Fitting an antibody to a Vibrio HNH nuclease domain protein

How can one antibody suit a surface that is both charged and greasy? This site on an HNH nuclease domain-containing protein from Vibrio parahaemolyticus sets acidic helical residues beside hydrophobic side chains and loops. Covering it displaces water, so buried polar groups need new partners.

Target sequence: MRWEHNKAHSYRLAKNIIKKTGQCRPKNVAAHHIVSWKDIRAAKSRMRLSAFRIDIDSAENGVFLPRWNKHVPHSQMVQAYSHSCIHTSFYYLNVEHLLENTIAQDADREDIVEVLEDIGDDLKMGIFPITRKIRANEIAV

Starting antibody Fv: VH: QVQLQESGPELVKPGASVKISCKASGYTYFYDKDSWVKQSNGKSLEWIGIILSFADETNYNQKFKGKATLTVDQASSTAYMQLNSLTSEDSAVYYCVRRIRMSRRRAYWGQGTTLTVSS VL: DIVLTQSPSSIYASLGERVTLTCKASQDIGNYLNWFQQKPGKSPKTLIYRASNLADGVPSRFSGGGSGQDYSLTISSLEFEDIGIYYCLQIDVVPLTFGGGTRLEIK

Predicted structure:
């Protein structure tokens, strides 16, 4: 039941990414939910996506990453993190912080989609912070 | 109106270093990312690297590792690129390219910094 | 490194004409392709992101298409202000790489 539900989410995300990009699924990847569909540490972020009518399994909330550390460096994502190593407490905090900061700036749905896409790009480039908290904005807003 | 202002043209001798700045104005700054691009003789463009303003995380084109160093001053919305051990092959126009969040225009380009390396 | 091959290298076209530029990648880049325009003496301007999405402030006569390795930029009705050089950029694989550009001029 939960196992079957887990496979359904991962499968739907992968299908949606492929449909949007037209790209054949790369070898040895996992479809990564930028905002996790199940982890308790992503609960607030899930509520925000729902409020902006963003389906958790939409392509905008997804990116292919190398599945395991042994697949890194990946031939199509030379600098990407592996999916197996990114589920840190800092990852969830940093995703949440970026979403909340964007919402605080009176975001619309397209702005939230833009943040998700930016996070996905940073993961593929191996630069999204997963081992430390991102810096607080010290400039007055 | 959003503007990226790069530092002015540089004329330098071989072996010197230069630090090019890229300052943003006209928007409320939050978590940006900056790329730097080299354009040689009005021809092909080369990506140098990227830096996240909120995390100091960088990714460099291997061709430019050791040549370029990217830094950011988040408080002043200024990105910097230092180029070391300059040769005539480094003579080019250098652009900062900033991905500004919540701007549907996606990326903004600086006006370009012309670097001339000459004896 | 991913090579982007743009064609044609130059286009001479009449006002009102439909113009299509192409960009071919050396491997599948999953629609991680942007188009930008550099007008003479001006800073570059992003036109299309993620292969087909029109950036804000870009006229609706511009459109992007394609997938996999083959991408195109179309101007449905050429205007005088469209003169310049058009570049594609792939953002799928580091190092990020640019096409060689297509120069667009009015007859």
């Amino acid at each position: 039941m939960r196992w079957e539900h887990n496979k359904a989410h991962s499968y739907r995300l992968a299908k949606n990414i492929i449909k949007k990009t037209g790209q054949c699924r790369p070898k040895n990847v996992a479809a990564h939910h930028i905002v996790s569909w199940k982890d308790i540490r992503a609960a607030k972020s899930r509520m925000r996506l729902s409020a902006f009518r963003i389906d958790i399994d939409s392509a905008e909330n997804g990116v292919f990453l190398p599945r395991w550390n042994k697949h890194v460096p990946h031939s199509q994502m030379v600098q990407a993190y592996s999916h197996s190593c990114i589920h840190t407490s800092f990852y969830y905090l940093n995703v949440e912080h970026l979403l909340e900061n964007t919402i605080a700036q009176d975001a619309d749905r397209e702005d939230i989609v833009e943040v998700l896409e930016d996070i996905g790009d940073d993961l593929k480039m191996g630069i999204f912070p997963i081992t430390r908290k991102i810096r607080a904005n010290e400039i007055a807003v | 109106q959003v503007q990226l202002q790069e530092s002015g043209p540089e004329l330098v001798k071989p072996g010197a270093s230069v630090k090019i700045s890229c300052k943003a104005s006209g928007y409320t700054y939050f978590y940006d990312k900056d790329s730097w691009v080299k354009q040689s003789n009005g021809k092909s463009l080369e990506w140098i690297g990227i830096i996240l303003s909120f995390a100091d995380e960088t990714n460099y084109n291997q061709k430019f590792k050791g040549k370029a160093t990217l830094t950011v001053d988040q408080a002043s919305s200024t990105a910097y690129m230092q180029l070391n051990s300059l040769t005539s092959e480094d003579s080019a126009v250098y652009y900062c390219v900033r991905r500004i969040r919540m701007s549907r225009r996606r990326a903004y380009w600086g006006q370009g910094t012309t670097l001339t390396v000459s004896s | 490194d991913i090579v982007l091959t743009q064609s044609p290298s130059s286009i001479y076209a009449s006002l009102g004409e439909r113009v299509t530029l192409t960009c071919k990648a050396s491997q599948d880049i999953g629609n991680y392709l942007n188009w930008f325009q550099q007008k003479p003496g001006k800073s570059p301007k992003t036109l299309i992101y993620r292969a087909s999405n029109l950036a804000d402030g870009v006229p609706s006569r511009f459109s992007g298409g394609g997938s996999g390795q083959d991408y195109s930029l179309t101007i449905s009705s050429l205007e005088f202000e469209d003169i310049g050089i058009y570049y594609c950029l792939q953002i799928d694989v580091v190092p990020l790489t640019f096409g060689g550009g297509t120069r667009l001029e009015i007859k």

No binding was measured, and every structure and outcome here is a computed prediction. Numbering is sequential along each chain. Antibody residues are marked heavy-chain or light-chain, and the parent sequence is the best design so far.

1. Should the variant with heavy-chain N59I and M102Y be expected to bind worse than the parent sequence? Result: Yes, it is predicted to bind far worse. Heavy-chain Asn59 hydrogen-bonds to target Gln79 and the Met125 backbone, while heavy-chain Met102 nestles among target Thr102, Gln105, Ala107 and Asp111. Neither replacement can be placed reliably, so the cause remains open. Both are dropped.

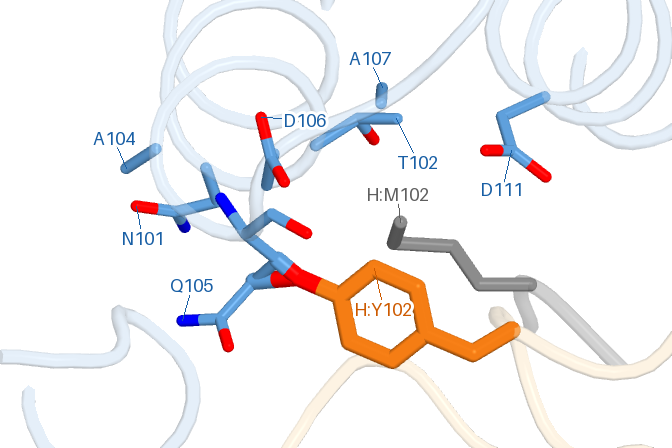
Heavy-chain M102Y, old side chain gray and new orange, with target Thr102, Gln105, Ala107 and Asp111 in blue. In every panel, a dashed line is a polar contact in that particular model; a bond that most other predictions lack is treated as absent in the text.

2. Does heavy-chain E57L undermine what the parent sequence does well? Result: No, predicted binding keeps pace. The leucine gives up glutamate's salt bridge to target Arg132, keeps touching target Ile127 and adds Pro129. Nonpolar contact may roughly repay the lost charge pair. The parent sequence stays unchanged.

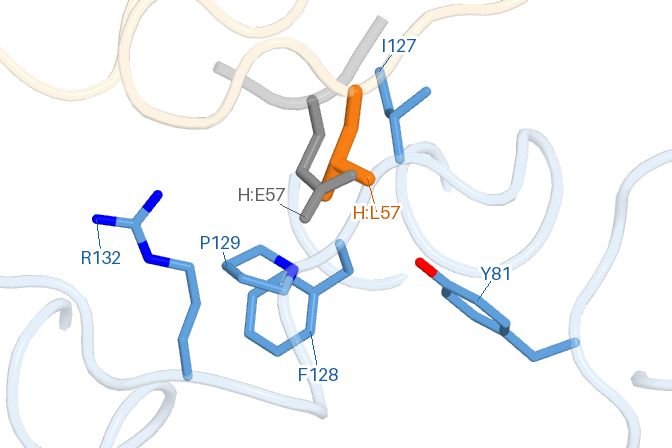
Heavy-chain E57L with target Ile127, Pro129 and Arg132.

3. Does heavy-chain A55M hurt binding? Result: Yes, the prediction suffers. The alanine rests against target Pro129, and its backbone hydrogen-bonds to target Arg132. Methionine touches both, plus target Ile134, but loses that bond, and neighboring heavy-chain Phe54 no longer pairs backbone to backbone with target Arg135. Extra bulk may displace the loop, and alanine stays.

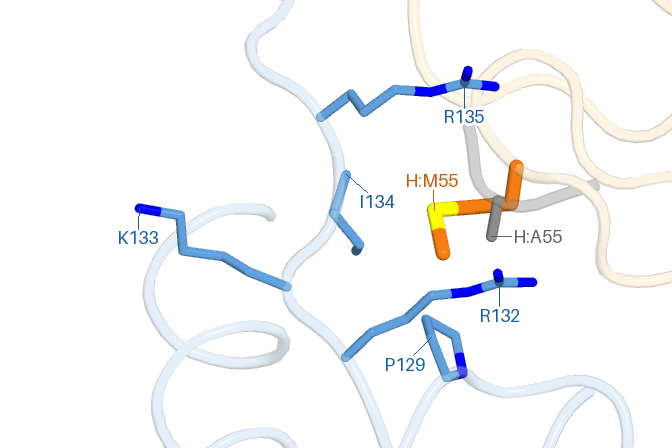
Heavy-chain A55M with target Pro129, Arg132 and Ile134.

4. In which direction do heavy-chain F30Y and F54I push binding? Result: Upward, in the prediction. The tyrosine keeps phenylalanine's contacts with target Asn101 and Asn137, adds Leu98 and Ala136, and hydrogen-bonds to target His97 and the Arg135 backbone. The isoleucine trades target Pro129 for Leu98 while retaining Ile134 and the backbone pairing with Arg135. An added hydroxyl and better coverage of target Leu98 could both help, though neither swap is tested alone. Both carry forward.

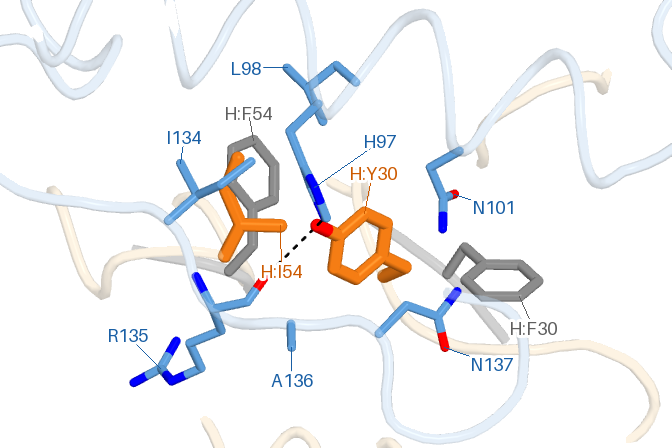
Heavy-chain F30Y and F54I with target His97, Leu98, Ile134 and Arg135.

5. Should heavy-chain E57L, made in this parent sequence, be expected to weaken binding? Result: No, it is predicted to bind better. The salt bridge to target Arg132 disappears again, but leucine now lies against target Phe128 as well as Ile127 and Pro129. The swaps from trial 4 may let it settle more fully on this hydrophobic stretch, so a once neutral change becomes useful. It is kept.

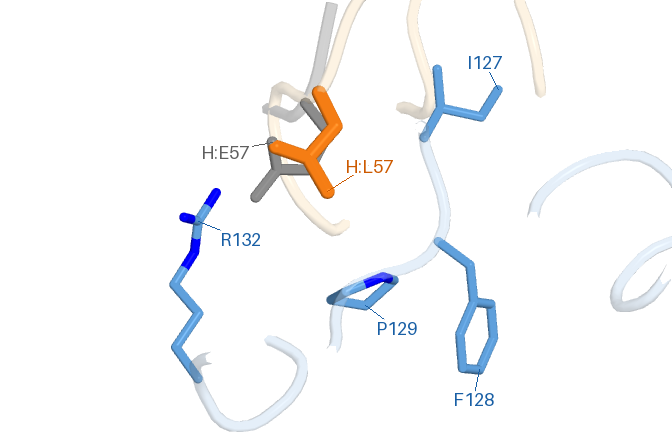
Heavy-chain E57L with target Ile127, Phe128, Pro129 and Arg132.

6. Do heavy-chain L52Y and light-chain Y32F undermine the parent sequence? Result: Yes, predicted binding falls sharply. Heavy-chain Tyr52 adds target Pro129 to leucine's contact with Ile127, but heavy-chain Tyr30, Tyr31 and Lys33 each lose some packing. Light-chain Phe32 loses tyrosine's contact with target Thr21 and only grazes Asp121 and Lys124. Crowding by the new heavy-chain ring or loss of the light-chain hydroxyl could be responsible. Neither swap is kept.

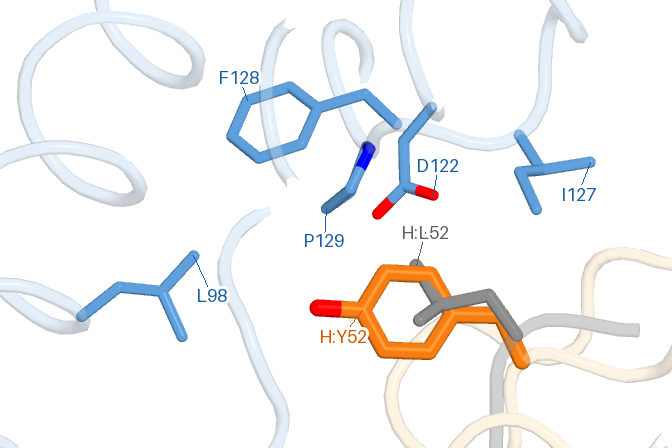
Heavy-chain L52Y with target Asp122, Ile127 and Pro129.

7. Does heavy-chain R99I hurt binding? Result: Yes, modelled binding weakens. The arginine forms a salt bridge with target Asp118, whereas the shorter, uncharged isoleucine finds no lasting partner. This acidic spot appears to reward a positive charge that can reach it, and arginine stays.

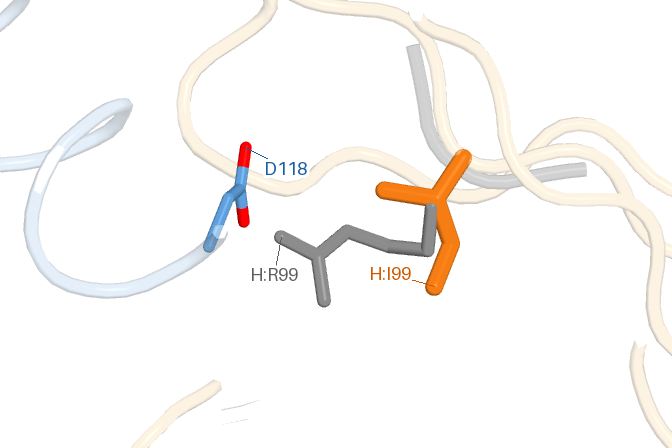
Heavy-chain R99I with target Asp118.

8. In which direction do heavy-chain Y31N and light-chain G30S push binding? Result: Downward, as computed. Heavy-chain Tyr31 touches target Leu98 and Phe128 and hydrogen-bonds to Asp122, while asparagine retains only the Leu98 contact. Light-chain Ser30 gains a hydrogen bond to target Gln23, which glycine merely brushes. Losing tyrosine's ring and reach plausibly outweighs that gain, although the pair cannot be separated. Both are dropped.

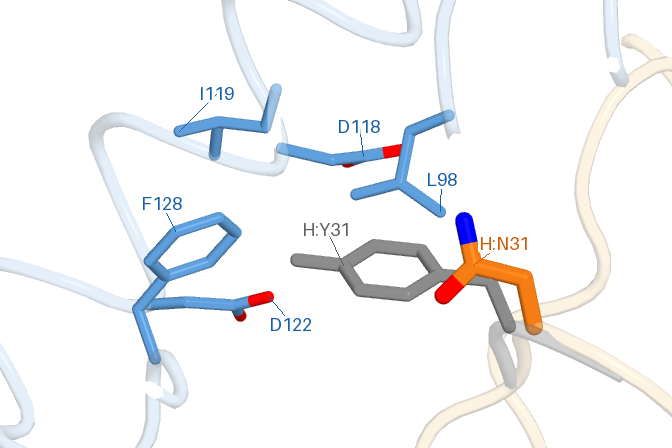
Heavy-chain Y31N with target Leu98, Asp122 and Phe128.

9. Should the light-chain L96I variant be expected to bind worse than the parent sequence? Result: No, the prediction is about the same. The leucine touches target Met125, while isoleucine, branched closer to the backbone, makes no consistent contact. That touch seems dispensable, perhaps because other antibody residues also cover the methionine. Leucine remains.

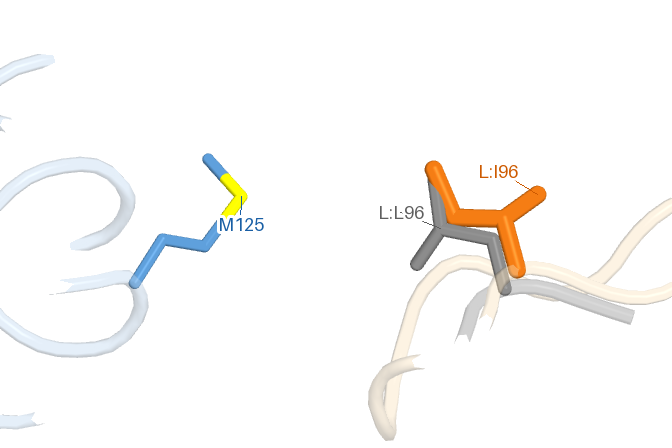
Light-chain L96I with target Met125.

10. Does heavy-chain R101T undermine what the parent sequence does well? Result: No, it is predicted to build on it. The arginine hydrogen-bonds to target Asn101 and Thr102 and touches Val115, but forms no salt bridge. Threonine keeps target Val115, adds Glu114 and hydrogen-bonds to Asp118, while heavy-chain Tyr29 takes over bonding to target Thr102. A compact polar side chain may fit this helix better and leave room for the adjacent loop. The swap carries forward.

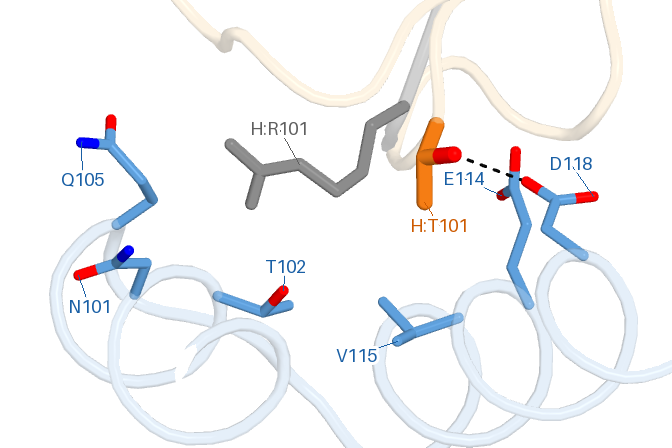
Heavy-chain R101T with target Thr102, Glu114, Val115 and Asp118.

11. Does heavy-chain Y29H hurt binding? Result: No, predicted binding is essentially unchanged. The tyrosine lies against target Thr102 and Gln105, hydrogen-bonding to the former. Histidine leaves the threonine and bonds to the glutamine, suggesting that either polar ring can serve here. Tyrosine stays.

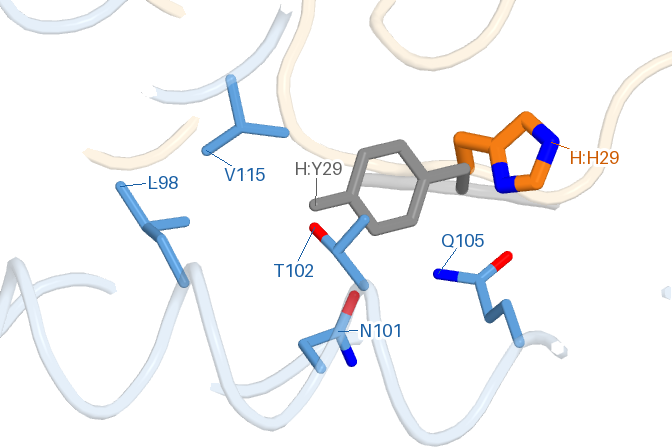
Heavy-chain Y29H with target Thr102 and Gln105.

12. In which direction do heavy-chain R105Y and light-chain D28S push binding? Result: Nowhere; the prediction stays about level. The tyrosine loses arginine's salt bridges to target Glu110 and Glu117, but rests against Glu117, hydrogen-bonds to it and preserves the backbone bond to Glu114. The serine keeps aspartate's backbone bond to target Gln23 without its packing. Gains and losses may cancel, and neither swap is adopted.

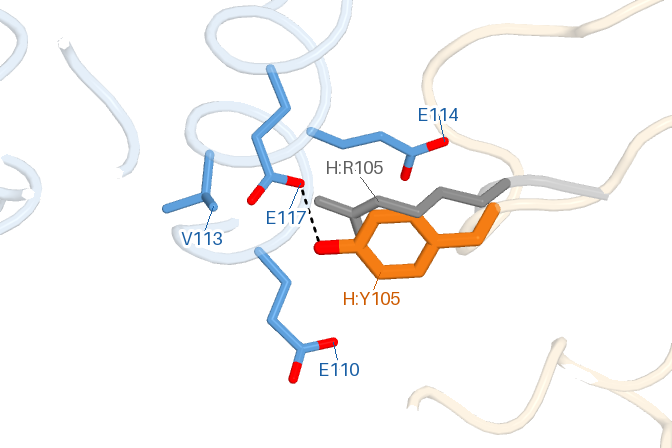
Heavy-chain R105Y with target Glu110, Glu114 and Glu117.

13. Should the variant with heavy-chain L52F and T101S be expected to bind worse than the parent sequence? Result: Yes, it is predicted to be much worse. Phenylalanine touches target Ile127, as leucine does. Serine, lacking threonine's methyl group, loses target Val115 and the Asp118 hydrogen bond, and scarcely reaches Glu114. Those losses offer one explanation, but trial 6 also puts a ring at heavy-chain position 52 and fares badly, so either swap may contribute. Both are dropped.

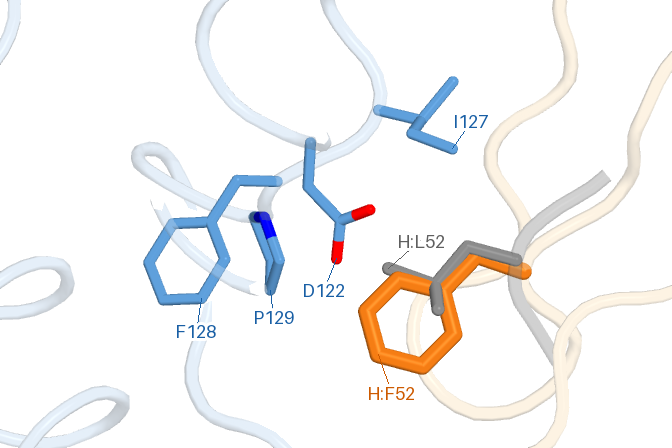
Heavy-chain L52F with target Asp122, Ile127 and Phe128.

14. Do heavy-chain Y29I and R104G undermine the parent sequence? Result: Yes, computed binding declines. Isoleucine loses tyrosine's hold on target Thr102 and Gln105 and only skims Ile139. Glycine forfeits arginine's salt bridges to target Asp108 and Asp111, its contact with Glu110 and its backbone bond to Glu114, and may also loosen the loop. Either loss could matter, and neither swap is kept.

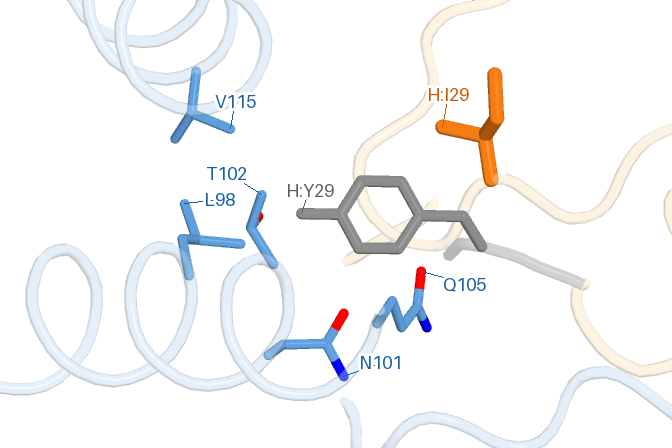
Heavy-chain Y29I with target Thr102 and Gln105.

The best design carries heavy-chain F30Y, F54I, E57L and R101T. It is predicted to bind far better than the starting antibody, with a confidently modelled interface.

Final sequence: VH: QVQLQESGPELVKPGASVKISCKASGYTYYYDKDSWVKQSNGKSLEWIGIILSIADLTNYNQKFKGKATLTVDQASSTAYMQLNSLTSEDSAVYYCVRRITMSRRRAYWGQGTTLTVSS VL: DIVLTQSPSSIYASLGERVTLTCKASQDIGNYLNWFQQKPGKSPKTLIYRASNLADGVPSRFSGGGSGQDYSLTISSLEFEDIGIYYCLQIDVVPLTFGGGTRLEIK

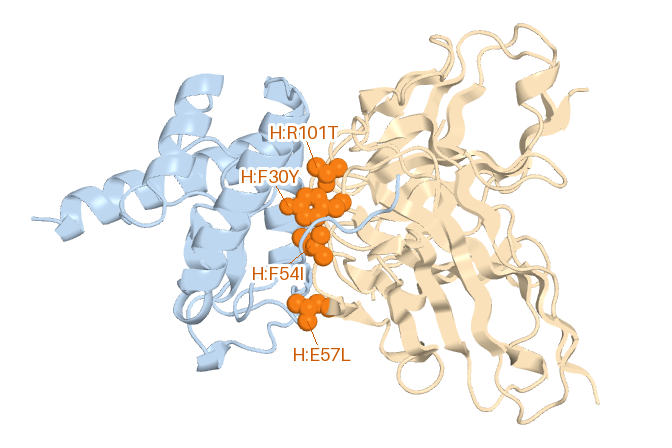
The whole final complex, with the target pale blue, the antibody pale orange and the changed side chains as orange spheres.

What does this target want? Along its acidic stretch from Asp108 to Asp122, the predictions favor positive charges that find partners. Heavy-chain Arg99 has the clearest support, and heavy-chain Lys33, Arg104 and Arg105 also form salt bridges, though the last appears replaceable by tyrosine. At heavy-chain position 101, threonine does better than an arginine with no salt bridge.

Around target Leu98, Ile127, Pro129 and Ile134, the predictions favor aliphatic side chains at heavy-chain positions 52, 54 and 57, with tyrosines at 30 and 31 that both pack and hydrogen-bond. Of these, only position 57 is tested alone. Heavy-chain position 55 is better kept small, apparently preserving the loop's backbone bonds to target Arg132 and Arg135.

The predictions argue against methionine at heavy-chain position 55 and isoleucine at 99. Paired swaps also caution, less directly, against rings at heavy-chain position 52, shrinking heavy-chain Tyr31, Thr101 or Arg104, and replacing heavy-chain Asn59 and Met102 together.